Q: The target is an EAL domain-containing protein from Gammaproteobacteria.

Target sequence: HEENIPASQLELELTESLLLDATDDTRQQLERLKSLGLTLAMDDFGTGYSSLSYLKKFPIDVIKIDRSFIKDIPDSQDDMEITSAVIAMAHNLKLKVGAEGVESAEQLAFLRRNRCDIGQGYLFDRPS

Starting minibinder: SSDERSKNAEKQLEAAEKIVEVILKIASGGSESEVEAALDRAEDRFKNVEPPPDITVKVKFPFPNERILKRLKELTSNIGITITIIR

The two are predicted to dock like this:
Amino acid sequence: HEENIPASQLELELTESLLLDATDDTRQQLERLKSLGLTLAMDDFGTGYSSLSYLKKFPIDVIKIDRSFIKDIPDSQDDMEITSAVIAMAHNLKLKVGAEGVESAEQLAFLRRNRCDIGQGYLFDRPS
Amino acid sequence: SSDERSKNAEKQLEAAEKIVEVILKIASGGSESEVEAALDRAEDRFKNVEPPPDITVKVKFPFPNERILKRLKELTSNIGITITIIR
Repeated sequence: HEENIPASQLELELTESLLLDATDDTRQQLERLKSLGLTLAMDDFGTGYSSLSYLKKFPIDVIKIDRSFIKDIPDSQDDMEITSAVIAMAHNLKLKVGAEGVESAEQLAFLRRNRCDIGQGYLFDRPS
Repeated sequence: SSDERSKNAEKQLEAAEKIVEVILKIASGGSESEVEAALDRAEDRFKNVEPPPDITVKVKFPFPNERILKRLKELTSNIGITITIIR
């Protein structure tokens, strides 16, 4: 609605562990929240049982890559490969990807090369 | 147990839904008395929710009432819901 701040300016970040415990009733609760126009994000992606079935089952709009995968970029080739794979997977599923804990220009450059949609972290929040 | 965790997840999402309803009422210009009444009703629903912090509500607009924000944060801190204001 143009008269009021729309629900799209609200984002619910849900952990993987909450979704692991979810039921069909939980999915319906999430669908009701989405019907208000909210953005639903999965936080801490990659720290637990992160499966494609959850991303298909629940109406998630955004995946947020956990900082533990970002912090060692570019020193960790495994973390770079995992992060790149998650971004590609999310885009094939029509999801947006955020990265948390971005602290260096090298990490930012890596994420931009891989077309990560959203970056958050110390570097983004610091004035020059 | 998995059944207990599932029931708590449902309760947390129900609480989050009530929090969202309050925030949207504030955003739509609801009176302070209407917002307070909604908060009172939400508080009754929060009494049996257990507190692993599984949900963050990110508010991407300036929150117009600091007293209500403080109360909202106090009510949610014990039930695993974090409210963050993004400027």

A: All structures and outcomes here come from prediction, not from measurement.

Q: Estimate whether the binder substitutions A9V and K58P improve, impair or maintain binding.

A: They likely impair it severely, leaving no reliable pose. Binder A9 only grazes the target, but K58, on the first strand, hydrogen-bonds backbone to backbone with target E11 and forms a salt bridge with E13. Proline lacks both a backbone NH and a charge, making it the likelier cause.

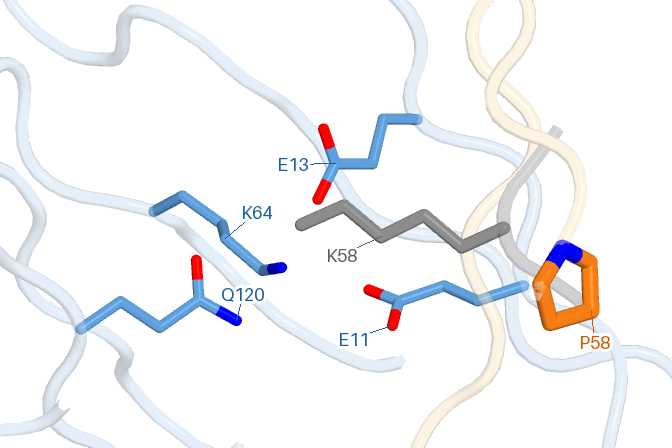
K58P is overlaid on the parent's pose near target E11, E13, K64 and Q120, with the old side chain gray, the new one orange and target residues blue. Only one of the repeated predictions is pictured each time, with dashes for its possible hydrogen bonds; the text counts only contacts that most of the models share.

Q: Is the L13K, E17R design likely to gain or lose affinity?

A: Likely to lose a great deal, with no convincing placement on the target. On the binder's first helix, L13 rests against target T26, Q29 and L30, while E17 pairs with R32. The substitutions plausibly bury a charge and turn an attraction into a repulsion.

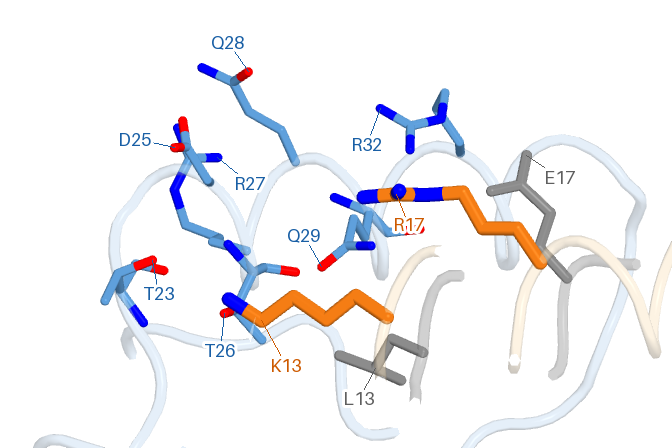
L13K and E17R are overlaid on the parent's pose beside target T26, Q29 and R32.

Q: Do R5L and E17W impair binding?

A: Yes, according to the prediction. Binder R5, early in the first helix, loses its salt bridge to target D21. W17 covers target R32, L33 and L36 but cannot pair with the arginine's charge. The added packing may not repay the lost salt bridges.

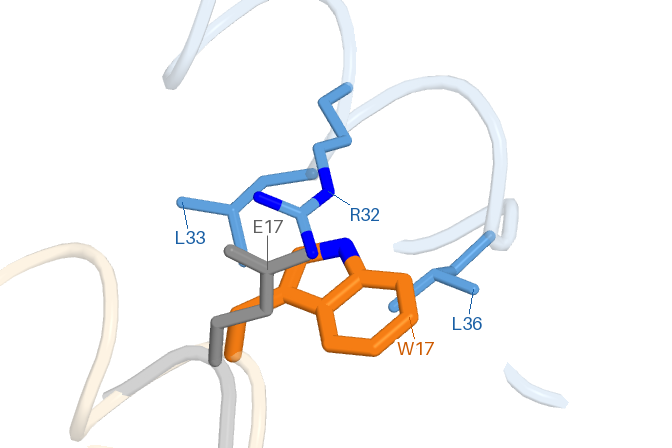
E17W is shown with target R32, L33 and L36.

Q: Estimate the effect of E10K with K60R.

A: They likely impair binding. In the first helix, K10 removes a negative charge near target D25 but gives up the hydrogen bond to T23. In the loop after the strand, R60 keeps the salt bridge to target E11 but loses the backbone bond to Q9. Either lost bond could matter.

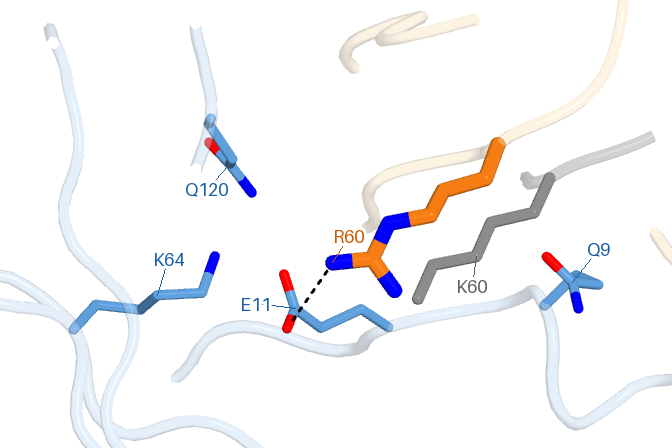
K60R is shown with target Q9, E11, K64 and Q120.

Q: Assess whether E14S with V57A gains or loses affinity.

A: It likely loses affinity. Binder residue 14, in the helix, skims target Q29 either way. On the strand, V57 sits against target L12, which alanine hardly reaches, and binder V59 and F61 lose their packing on target L10. Reduced hydrophobic bulk is the likelier explanation.

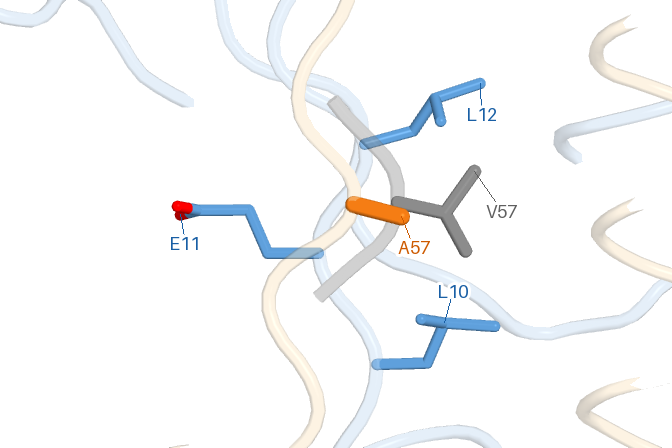
V57A is shown with target L10, E11 and L12.

Q: Is binding impaired by E10Q and L24D?

A: Yes, it is predicted to be much weaker. Binder Q10 loses the hydrogen bonds to target T23 and Q29. Farther along the helix, L24 lies against target A7 and L10, whereas aspartate touches I5 instead. A short, charged side chain probably suits this nonpolar patch poorly.

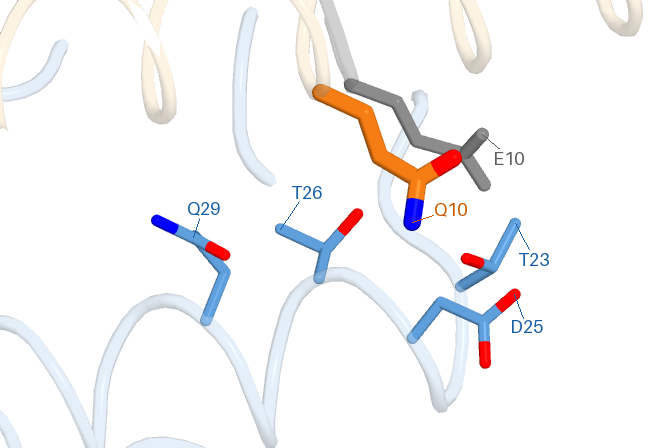
E10Q is shown with target T23, D25, T26 and Q29.

Q: Would E17Y and P53E improve, impair or maintain binding?

A: They likely improve it, and this design becomes the parent. Binder Y17 spreads across target R32, L33 and L36, while binder E14 takes over the salt bridge to R32. In the loop before the strand, P53 only brushes target T15, but glutamate reaches S17 and L18. Both substitutions add packing, so the credit cannot be divided.

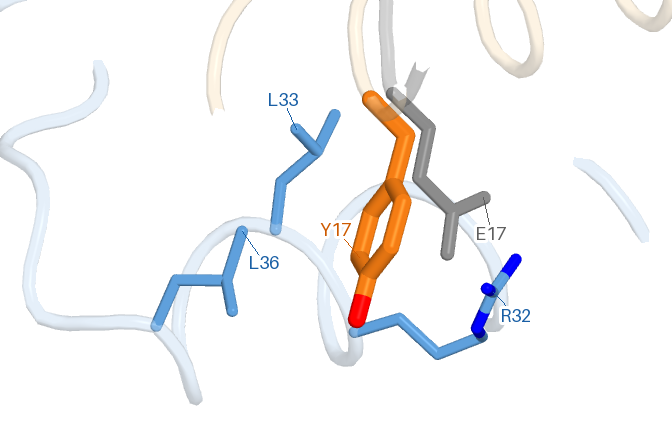
E17Y is shown with target R32, L33 and L36.

Q: Is affinity likely to rise or fall with E10D and F61L?

A: Likely to fall sharply. The shorter binder D10 hydrogen-bonds to target T26 instead of T23, and stays negative in the region of D25. Loop residue L61 keeps the contact with target Q9 and adds I5, while binder E53 slips off L18. These modest shifts do not explain so large a drop.

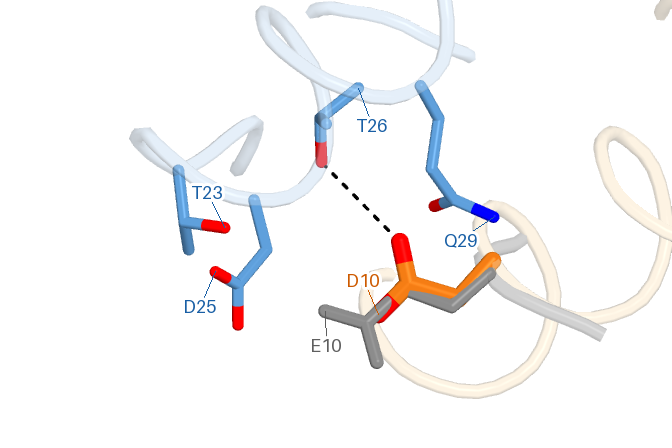
E10D is shown with target T23, D25, T26 and Q29.

Q: Do Y17M and K60R impair binding?

A: Yes, in the model. Both binder residues keep their target partners: R32, L33 and L36 for M17, and Q9 for R60. Yet binder E14 loses its salt bridge to R32, and V20 leaves L36. A flexible methionine may seat the helix less well than tyrosine, though K60R could also contribute.

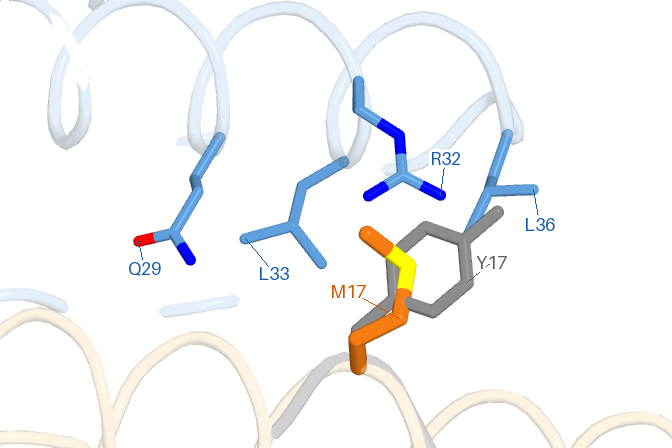
Y17M is shown with target Q29, R32, L33 and L36.

Q: Estimate how L24F and E53T affect binding.

A: They likely impair it greatly. Binder F24 still meets target A7 and L10, but now touches L36, which binder V20 no longer contacts. T53 gives up the packing on target S17 and L18. Crowding by the ring, the shorter loop side chain, or both may be responsible.

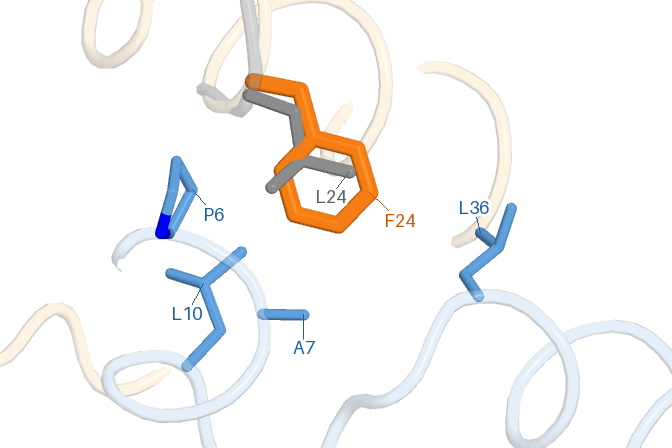
L24F is shown with target P6, A7, L10 and L36.

Q: Does the E10L, L13E design stand to gain or lose affinity?

A: It likely loses heavily, and no dependable pose emerges. Leucine cannot make binder E10's hydrogen bond to target T23, and glutamate puts a charge where L13 meets target Q29 and L30. Together with the L13K design, this suggests position 13 should stay hydrophobic, although neither substitution appears alone.

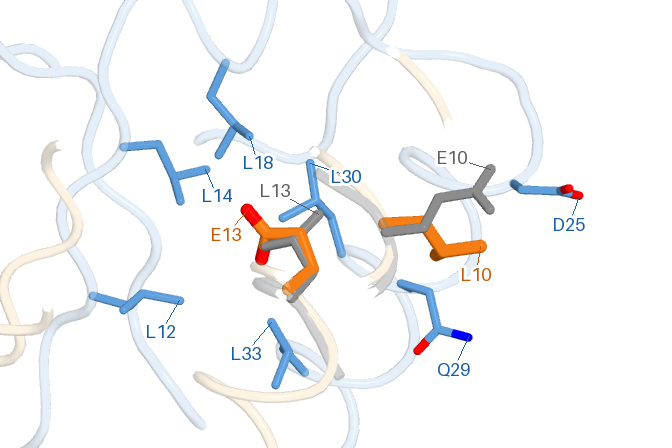
L13E and E10L are shown with target L14, L18, D25, Q29, L30 and L33.

Q: Do Y17W and E53D weaken binding?

A: Yes, weaker binding is predicted. Binder W17 contacts the same target residues as tyrosine: R32, L33 and L36. D53, one carbon shorter than glutamate, loses target S17 and L18 and only grazes T15. Reach therefore seems to matter more than charge at 53, though the bulkier tryptophan may share the blame.

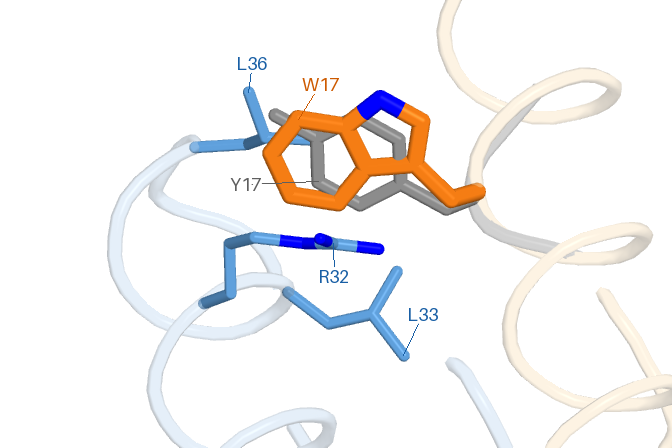
Y17W is shown with target R32, L33 and L36.

Q: Estimate whether E10V and K60P improve, impair or maintain binding.

A: They likely improve it, making this the new parent. Binder V10 trades hydrogen bonds for packing on target D25 and T26, removing a like charge beside D25. P60 loses the backbone bond to target Q9 but nestles against Q9 and L10, and may stiffen the loop. Binder L13 also gains target L33. Charge removal alone seems insufficient, since the K10, Q10 and L10 designs all fare worse, albeit with other substitutions.

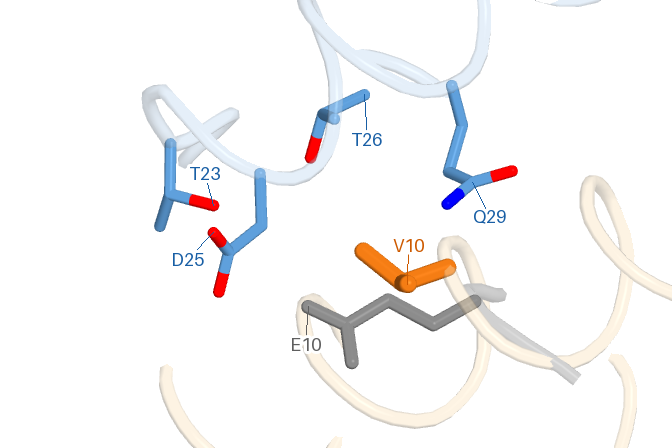
E10V is shown with target T23, D25, T26 and Q29.

Q: Assess whether L24R with V57L gains or loses affinity.

A: Likely neither; affinity probably holds, and the parent stays. Binder L57 packs against target L12 as valine does. R24 keeps target A7 but loses L10. Unlike aspartate or phenylalanine, arginine may offer a flexible nonpolar stem while turning its tip toward water.

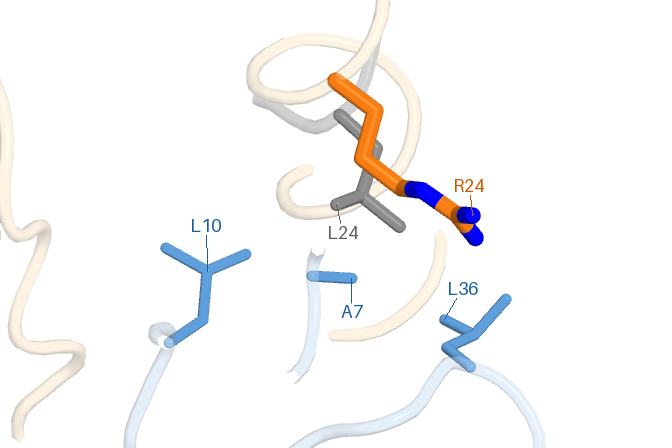
L24R is shown with target A7, L10 and L36.

Q: Do P60K and F61L impair binding?

A: Yes, a large loss is predicted. Binder P60 packs against target Q9 and L10, and F61 against I5 and L10; their replacements make only glancing contact. Both designs containing F61L fare much worse, which points to the aromatic ring, but removing proline may cost something too.

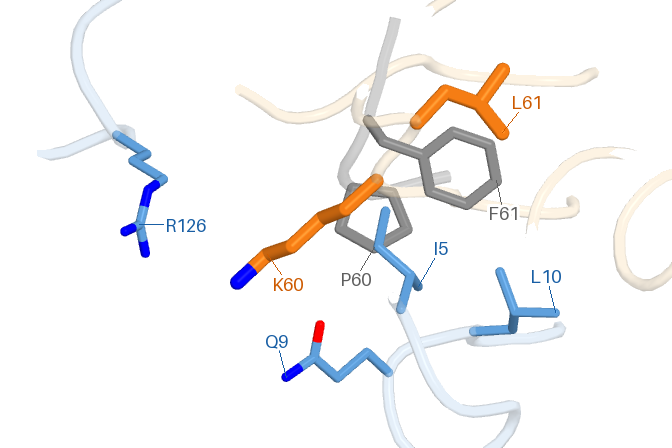
P60K and F61L are shown with target I5, Q9, L10 and R126.

Q: What is your estimate for V59A with P60V?

A: They likely impair binding severely. Binder V59, on the strand, and P60 both press against target L10, which their replacements scarcely reach. Binder E53 also loses target S17 and L18. Loosening around L10 may shift the whole strand.

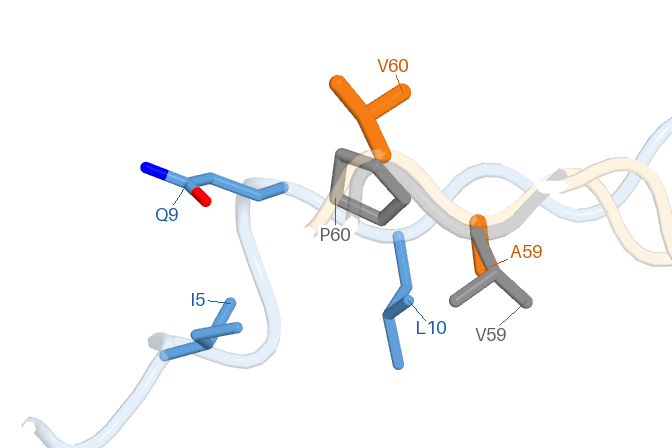
P60V and V59A are shown with target I5, Q9 and L10.

Q: Is V20G with E21D likely to gain or lose affinity?

A: Likely to lose much of it, with no trustworthy pose. Binder V20 fits against target L36 and L38, while E21 has no consistent partner. Glycine removes that hydrophobic side chain, and both replacements favor helices less, so packing and the binder's own fold may suffer.

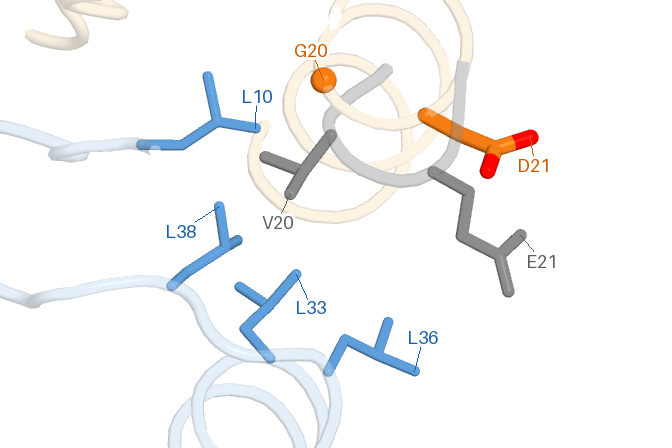
V20G and E21D are shown with target L10, L33, L36 and L38.

Q: Do A9T and A16T impair binding?

A: No; predicted binding is about unchanged, and the parent is kept. Both helix alanines only skim the target, whereas T9 reaches target L18 and T16 reaches L12. Binder V57 meanwhile loses L12, and P60 shifts from target L10 to I5, so gains and losses may cancel.

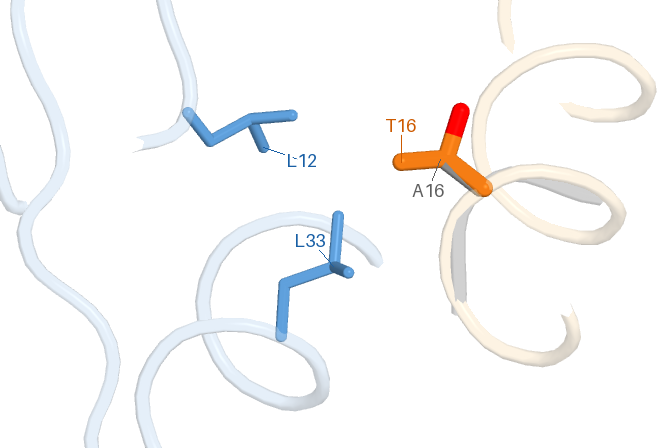
A16T is shown with target L12 and L33.

Q: Which design is best overall?

A: The one carrying E10V, E17Y, P53E and K60P. It has a confidently modelled interface and is predicted to bind better than the starting design.

Its sequence is: SSDERSKNAVKQLEAAYKIVEVILKIASGGSESEVEAALDRAEDRFKNVEPPEDITVKVPFPFPNERILKRLKELTSNIGITITIIR

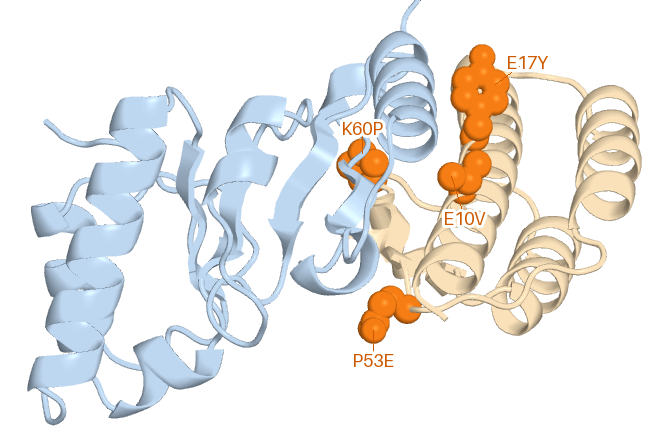
The final complex shows the target in pale blue and the binder in pale orange, with side chains that differ from the start as orange spheres.

Q: What does this target want from a binder?

A: The predictions favor a largely hydrophobic helix face beside a strand that pairs with the target's own. Because substitutions come in pairs, each position's preference is an inference.

On the binder's helix, they favor compact valine at 10 against target D25 and T26, leucine at 13 against L30 and L33, tyrosine at 17 across R32, L33 and L36, and valine at 20 against L36 and L38. Leucine suits 24, near target A7 and L10, though arginine appears tolerated. Positions 9 and 16 accept alanine or threonine.

On the binder's strand, T56 and K58 supply backbone hydrogen bonds to target E13 and E11, and K58 adds a salt bridge to E13. Hydrophobic residues at 55, 57 and 59 cover target L14, L12 and L10. In the flanking loops, the predictions favor glutamate's reach at 53 toward target S17 and L18, proline at 60 against Q9 and L10, and phenylalanine at 61 against I5 and L10.

They disfavor charge at binder position 13, aspartate or phenylalanine at 24, proline at 58, and smaller side chains at 20, 53, 57, 59 and 61.